Mutating a minibinder against a thioredoxin domain-containing protein

The target was a thioredoxin domain-containing protein: MVSLKESLGKITIVDFWASWCGPCRAENPNMVALYKDFHSKGLNIIGVSLDKDAAKWKEAIAKDKLVWTQVSHLKYWDEPIAAQYQVQVIPAPFILDASGKLIAKDLKGEALRAKIAELLSK

The starting minibinder was: SHPSMSEMYEMSDYYMKKGDKEGLKKLFKAAERAYSYYYKNGEKDSYDGVAYLLFLIFLRNNL

In silico complex, binder last:
Amino acid sequence: MVSLKESLGKITIVDFWASWCGPCRAENPNMVALYKDFHSKGLNIIGVSLDKDAAKWKEAIAKDKLVWTQVSHLKYWDEPIAAQYQVQVIPAPFILDASGKLIAKDLKGEALRAKIAELLSK
Amino acid sequence: SHPSMSEMYEMSDYYMKKGDKEGLKKLFKAAERAYSYYYKNGEKDSYDGVAYLLFLIFLRNNL
Repeated sequence: MVSLKESLGKITIVDFWASWCGPCRAENPNMVALYKDFHSKGLNIIGVSLDKDAAKWKEAIAKDKLVWTQVSHLKYWDEPIAAQYQVQVIPAPFILDASGKLIAKDLKGEALRAKIAELLSK
Repeated sequence: SHPSMSEMYEMSDYYMKKGDKEGLKKLFKAAERAYSYYYKNGEKDSYDGVAYLLFLIFLRNNL
């Protein structure tokens, strides 16, 4: 039986976004920088997209260099994962510890970086 | 076999609404079996593998 700890980093961000979401695209360079700086230190990211067009979704991943695990049902706001997490506004980052416990959400920019650096400093 | 992701989402909603923690724990174990299947078959990064992982995370935070 495979546990959550075997599949998660020390810290994992579940990032709800979409190619058509201007604020998401504006935050993506910050997410890329965080991944570059902290992935080797235990940061994982999982992207969940509310796109409906596979080509636009994959084009945005390539343009924004979102190299981490990406999933989508291509159902726009009918994305079942977003419904499960009760996401009503994107971007919506969820920050998890190694056991999968939610420890913060909705941080962005410098606040997000400071939190990740704090959580991974020890 | 295991319930489909759609069935698991419906079962979780039912148990959440009733406050049925034992139902949620049983559902967590079923989702763990499904996820372990994808993981051990090299499909943990497939859509279904990731969807089960995210569902396990959701249940963990509601138990």

All structures and binding outcomes described here were computed rather than measured.

The first step was Phe28Tyr/Ser36Glu, in the binder's second helix. Phe28 had no steady target contact, while Ser36 lay against target Met1 and Val2 and hydrogen-bonded to the Val2 backbone. The change was predicted to be roughly affinity-neutral, and the starting design remained the current lead. Tyr28 only grazed target Leu4, and Glu36 only grazed Met1 and Val2, suggesting that the serine's hydrogen bond was dispensable.

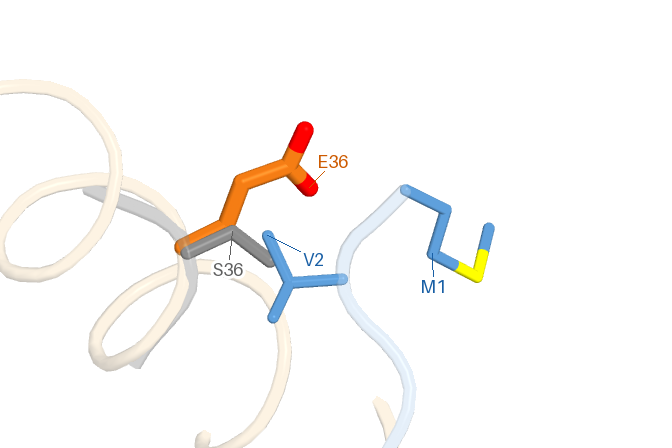
Ser36Glu beside target Met1 and Val2, with the old side chain gray, the new one orange and target residues blue. Dashes in these pictures mark polar contacts in a single prediction; the text counts only contacts that most of the models share.

Leu54Tyr/Phe58Asn altered the third helix. Leu54 sat among target Val14, Ile46, Ile81 and Tyr85, with a backbone hydrogen bond to Tyr85, and Phe58 rested on target Gln84 and Tyr85. When these mutations were introduced, the modelled complex was far weaker. The binder could not be placed reliably, so its new contacts were unknown. Crowding a hydrophobic patch with tyrosine or removing the neighbouring aromatic ring may have been responsible.

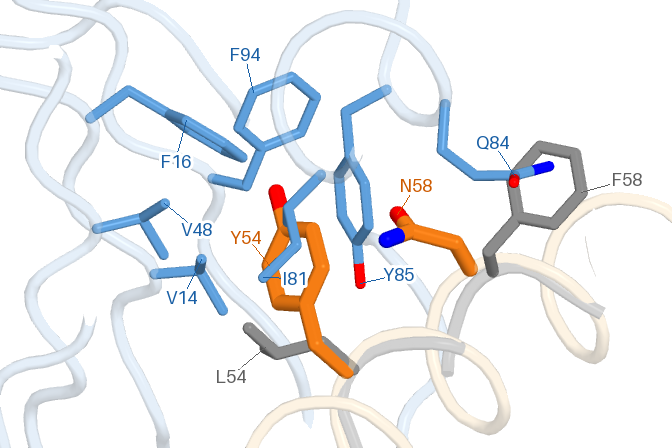
Leu54Tyr/Phe58Asn laid onto the earlier design's pose, near target Val14, Ile81, Gln84 and Tyr85.

Tyr9Leu/Leu53Ala shortened two side chains. Tyr9, in the first helix, touched target Pro80 and Gln84, and Leu53, in the third, touched target Ser7 and Leu8. The resulting sequence was predicted to bind more loosely. Leu9 kept the tyrosine's partners, but Ala53 merely brushed target Leu4, and binder Tyr35 lost its packing against Ser7. The small alanine therefore seemed the likelier cause.

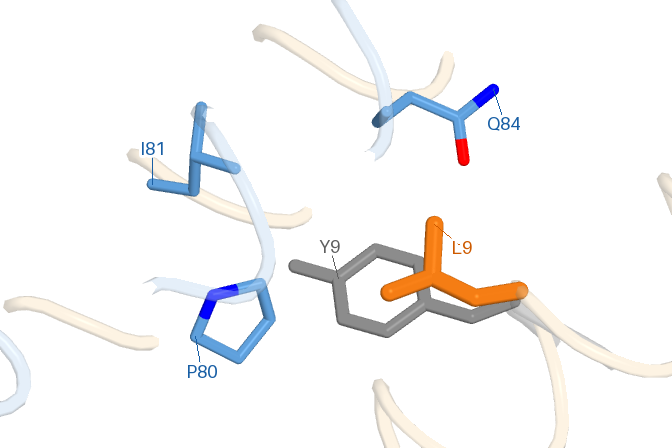
Tyr9Leu beside target Pro80, Ile81 and Gln84.

Leu54Phe/Leu56Ser replaced the leucine in the hydrophobic patch and a nearby one that leaned on target Leu4. Following these mutations, the complex showed greatly impaired binding in the prediction. Phe54 met the same target residues but lost the backbone hydrogen bond to Tyr85, Ser56 scarcely reached Leu4, and binder Leu53 left target Leu8. The larger ring may have shifted the helix while serine gave up nonpolar contact.

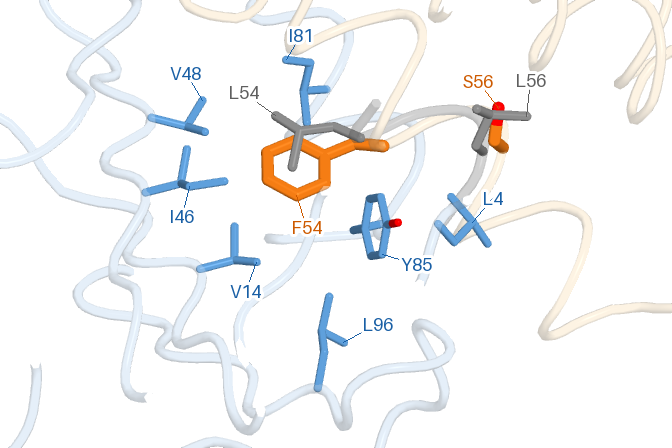
Leu54Phe/Leu56Ser with target Leu4, Val14, Ile46, Ile81 and Tyr85.

Ser36Phe/Leu54Trp put aromatic rings in place of the serine beside target Met1 and Val2 and the leucine facing target Val14, Ile46, Ile81 and Tyr85. The pair was computed to be strongly unfavorable for binding. No dependable arrangement of the complex emerged. Every aromatic replacement of Leu54 had accompanied a large loss, which suggested limited room there, although none was tested alone.

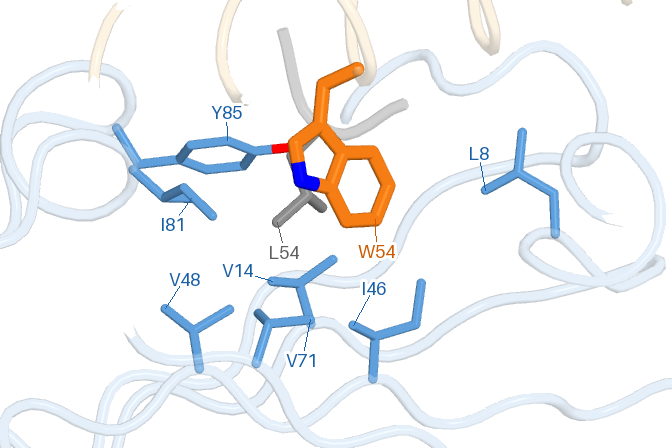
Leu54Trp among target Val14, Ile46, Val48, Ile81 and Tyr85.

Ser6Lys/Ser36Asp changed a first-helix serine with no steady target contact and the serine bonded to the backbone of target Val2. This was predicted to be an affinity-enhancing change, and the variant became the current lead. Lys6 made no lasting contact, while Asp36 stayed against target Met1 and hydrogen-bonded to target Ser3. Binder Leu53 lost its contact with target Leu8. A short carboxylate may have met the Ser3 hydroxyl better than the longer glutamate could, though a contribution from Lys6 was not excluded.

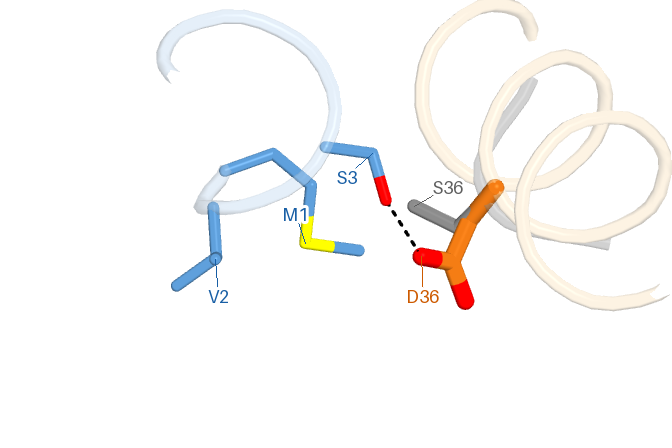
Ser36Asp beside target Met1, Val2 and Ser3.

Next came Tyr39Glu/Phe55Leu. In the current lead, Tyr39 of the second helix lay on target Ser3 and Glu6, and Phe55 of the third just reached target Gln84. With both mutations introduced, the modelled complex was about as tight as before, and they were not kept. Glu39 skimmed target Ser7 and Leu55 had no steady partner, while binder Tyr9 gained target Ile81 and binder Ser12 bonded to Gln84. Neither of the replaced rings appeared essential.

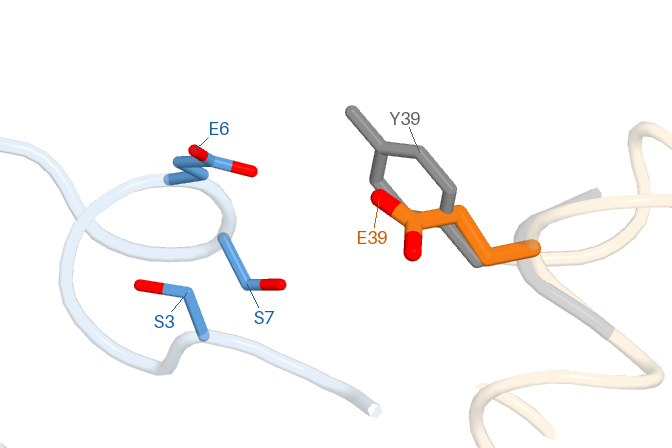
Tyr39Glu near target Ser3, Glu6 and Ser7.

Asp36Ser/Leu53Val reverted the aspartate bonded to target Ser3 and shortened the leucine resting on target Ser7. This sequence was expected to bind far more loosely than the current lead. Ser36 recovered its original contacts, Val53 made only glancing ones, and binder Asp45 and Tyr47 lost hydrogen bonds to target Thr69 and Glu79, respectively. Valine's short reach and poor helix propensity may have compounded the loss of the aspartate.

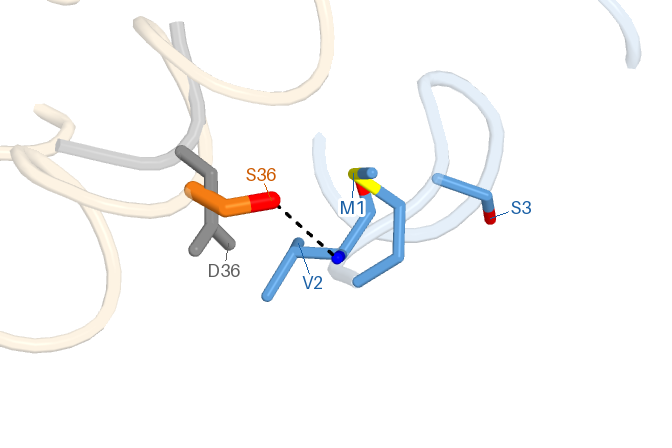
Asp36Ser beside target Met1, Val2 and Ser3.

Asp36Ile/Phe55Tyr made that same aspartate nonpolar and added a hydroxyl to the ring that grazed target Gln84. Following the mutations, the complex showed impaired predicted binding. Tyr55 settled against Gln84, and Ile36 kept target Met1 but had no bond to Ser3. The added packing apparently did not make up for the missing polar interaction.

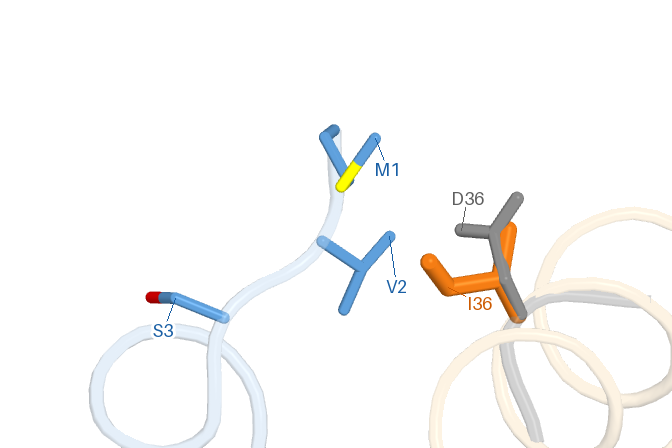
Asp36Ile beside target Met1, Val2 and Ser3.

Tyr35Trp/Leu53Trp enlarged two residues that touched target Ser7. Tyr35, in the second helix, also hydrogen-bonded to that serine and lay against target Ser3. The pair was predicted to be unfavorable for binding. Trp53 spread across target Leu4, Ser7, Leu8 and Ile46, but Trp35 retained only the packing against Ser7. Losing the tyrosine hydroxyl, or accommodating so much bulk, may have outweighed the wider contact.

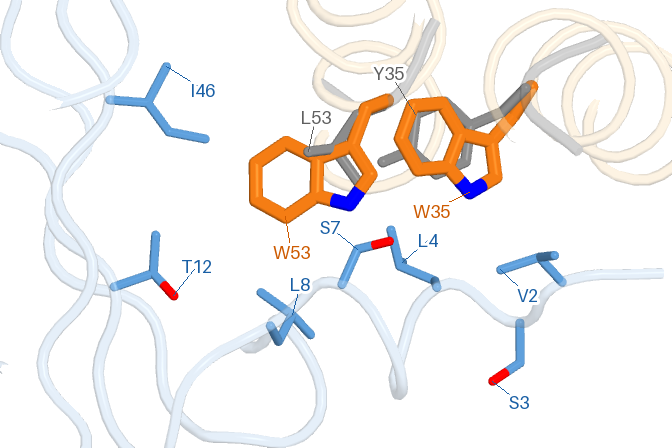
Tyr35Trp/Leu53Trp with target Ser3, Leu4, Ser7, Leu8 and Ile46.

Leu53Met/Ile57Gln changed successive turns of the third helix, where Leu53 met target Ser7 and Ile57 met target Leu8 and Leu96. The change was computed to be sharply affinity-reducing. Met53 reached target Ile46 instead, Gln57 lay against both leucines and target Gly100, and binder Tyr9 and Phe58 lost target Pro80 and Tyr85, respectively. Placing a polar amide against leucines was probably costly, though the methionine's share could not be separated.

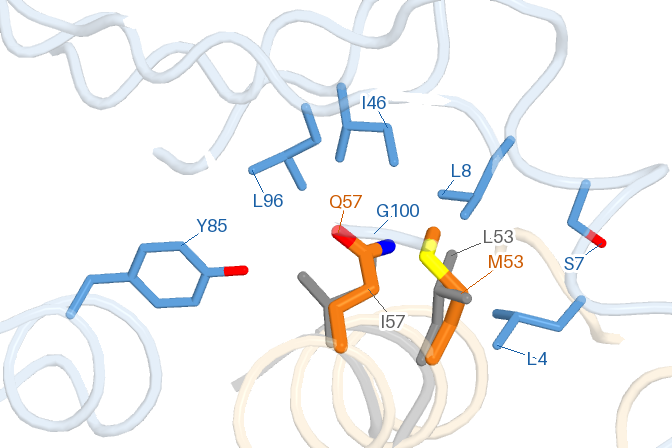
Leu53Met/Ile57Gln with target Ser7, Leu8, Ile46, Leu96 and Gly100.

Tyr39Phe/Leu53Phe removed the hydroxyl from the ring on target Ser3 and Glu6 and replaced the leucine on target Ser7. When the pair was introduced, the predicted tightness of the complex hardly differed, and the current lead stood. Phe39 kept the same partners, and Phe53 covered target Leu4, Ser7, Leu8 and Ile46. Position 53 thus seemed to tolerate a ring, but broader contact brought no clear benefit.

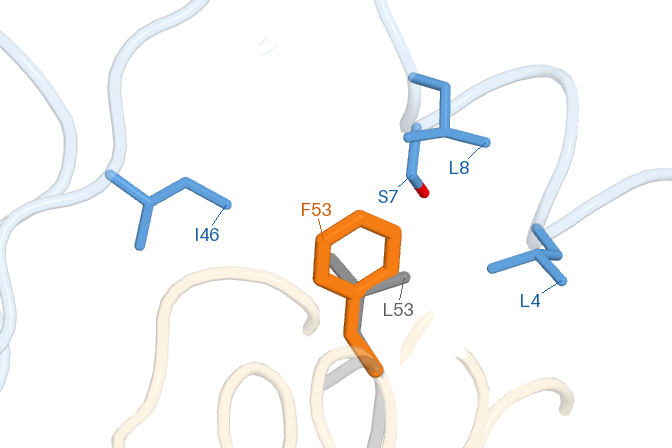
Leu53Phe among target Leu4, Ser7, Leu8 and Ile46.

Ala51Phe/Asn61Asp again altered the third helix. Ala51 touched target Ile81, while Asn61 lay on target Lys101 and hydrogen-bonded to the backbone of Gly100 and Leu102. The sequence containing these mutations bound more loosely in the prediction. Phe51 added target Pro80, but Asp61 lost the backbone bonds, binder Leu54 lost its bond to target Tyr85, and binder Ile57 left target Leu8 and Leu96. Aspartate's side chain cannot donate a hydrogen bond as asparagine's does, which may have released the helix end; the new ring could also have displaced the helix.

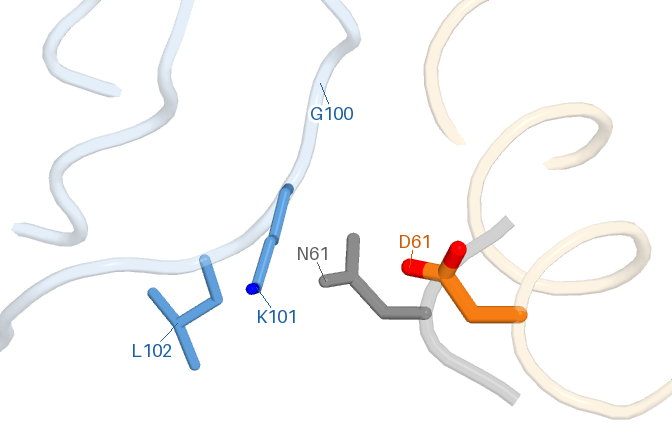
Asn61Asp beside target Gly100, Lys101 and Leu102.

Tyr39Asn/Ala51Ile shrank the residue on target Ser3 and Glu6 and enlarged the one on target Ile81. Following this step, modelled binding was essentially unchanged, and the current lead was retained. Asn39 only brushed Glu6, Ile51 met target Val71, and nearby contacts were both gained and lost. Position 39 again appeared permissive, and position 51 seemed able to hold more than a methyl group.

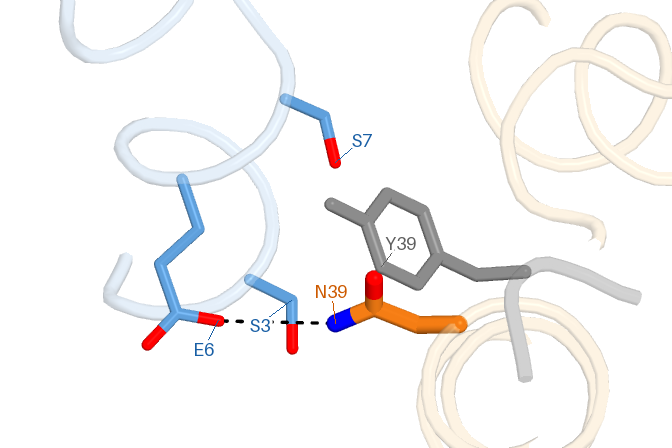
Tyr39Asn near target Ser3, Glu6 and Ser7.

Tyr35Ser/Leu53Arg replaced the tyrosine hydrogen-bonded to target Ser7 and the leucine against that same serine. The combination was computed to be unfavorable for binding. Ser35 bonded to target Ser3 but lacked the ring's packing, and Arg53 still touched Ser7. Loss of the tyrosine's contacts and a charge near nonpolar target residues were both plausible causes.

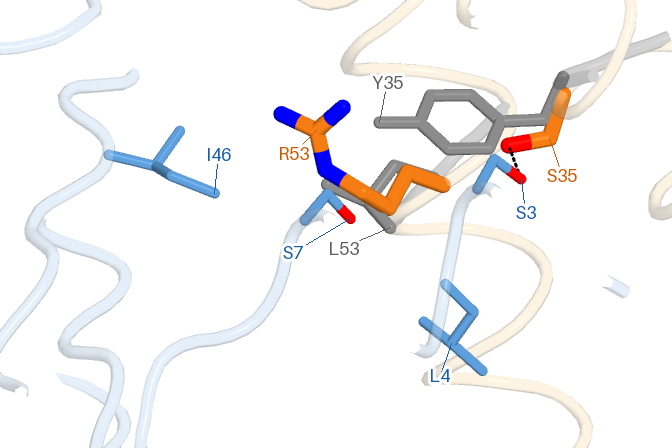
Tyr35Ser/Leu53Arg with target Ser3, Leu4, Ser7 and Ile46.

Tyr47Phe/Leu53Phe changed the leucine on target Ser7 and a third-helix tyrosine that lay against target Val71, Ser72, His73, Glu79 and Ile81, hydrogen-bonding to Glu79. This was predicted to be an affinity-reducing change. Phe47 lost Glu79 and Ile81, binder Leu54 lost its packing against target Tyr85, and Phe53 made the same contacts as before. Because Leu53Phe had been tolerated alongside Tyr39Phe, the missing Tyr47 hydroxyl was the likelier explanation.

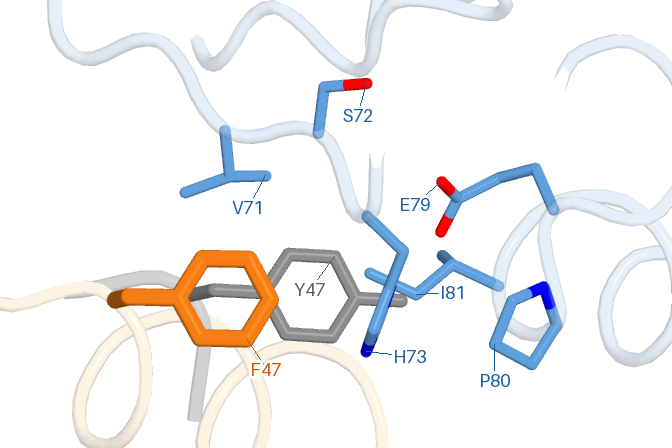
Tyr47Phe among target Val71, Ser72, His73, Glu79 and Ile81.

Ser12Arg/Phe28Tyr replaced a first-helix serine that just reached target Gln84 and a phenylalanine without a steady target partner. When these mutations were introduced, the modelled complex was tighter, and the variant became the current lead. Arg12 hydrogen-bonded to Gln84, which binder Tyr9 no longer packed against, and binder Phe58 gained a backbone hydrogen bond to target Tyr85. Tyr28 only grazed target Leu4, as in the neutral first step, so arginine's long polar reach was the more probable source of the gain.

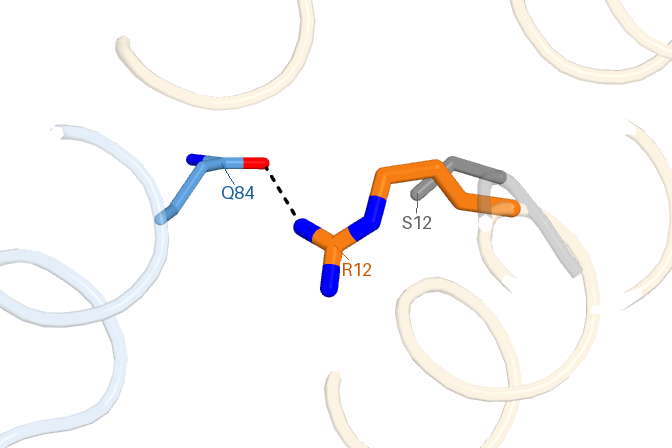
Ser12Arg beside target Gln84.

Pro3Tyr/Met16Phe changed a loop residue near the binder's amino terminus and a residue in the first helix, neither in steady contact with the target. The sequence containing them was predicted to bind more tightly and became the current lead. Neither new ring made a lasting target contact, so the contacts did not explain the result.

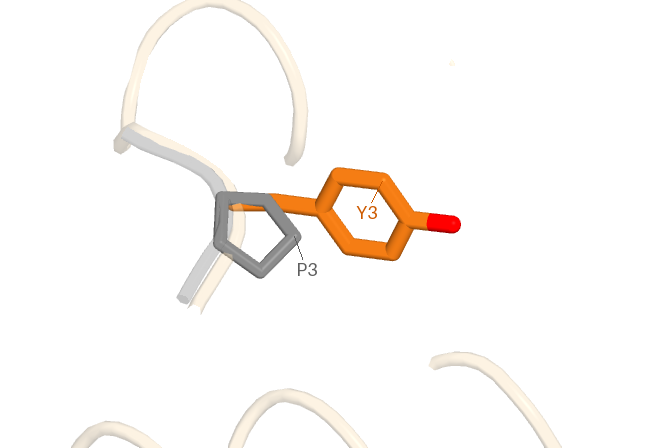
Pro3Tyr, with no target residue close enough to be drawn.

The best design overall carried Pro3Tyr/Ser6Lys/Ser12Arg/Met16Phe/Phe28Tyr/Ser36Asp. Its interface was modelled with confidence, and its predicted binding was far better than that of the starting design. Its sequence was: SHYSMKEMYEMRDYYFKKGDKEGLKKLYKAAERAYDYYYKNGEKDSYDGVAYLLFLIFLRNNL

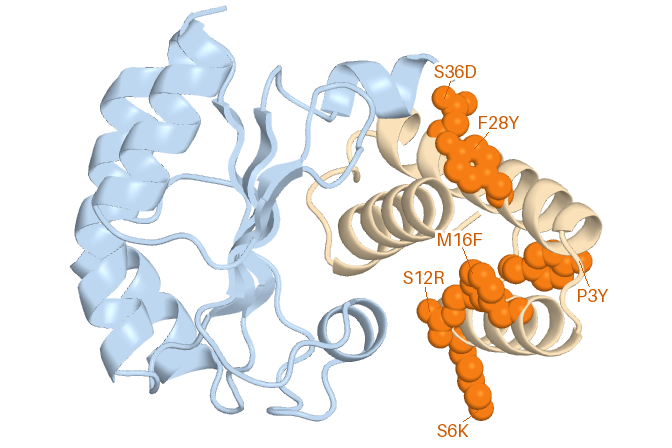
The whole final complex, with the target pale blue, the binder pale orange and side chains that differ from the start as orange spheres.

The predictions favored a binder whose third helix laid nonpolar side chains along the target: Leu54 against target Val14, Ile81 and Tyr85, Ile57 against target Leu8 and Leu96, Phe58 against target Gln84 and Tyr85, and leucine or phenylalanine at position 53. Around this core they favored hydrogen-bonding groups of suitable reach, pairing binder Arg12 with target Gln84, Tyr35 with target Ser7, Asp36 with target Ser3, Tyr47 with target Glu79, and Asn61 with the target backbone at Gly100 and Leu102. Binder position 39 accepted varied side chains, and position 55 accepted leucine.

The predictions argued against aromatic rings at binder position 54, small or charged residues at 53, polar replacements at 56, 57 and 58, and removal of the hydrogen-bonding groups at 35, 36, 47 and 61. Since the mutations always came in pairs, each of these single-position preferences remained an inference.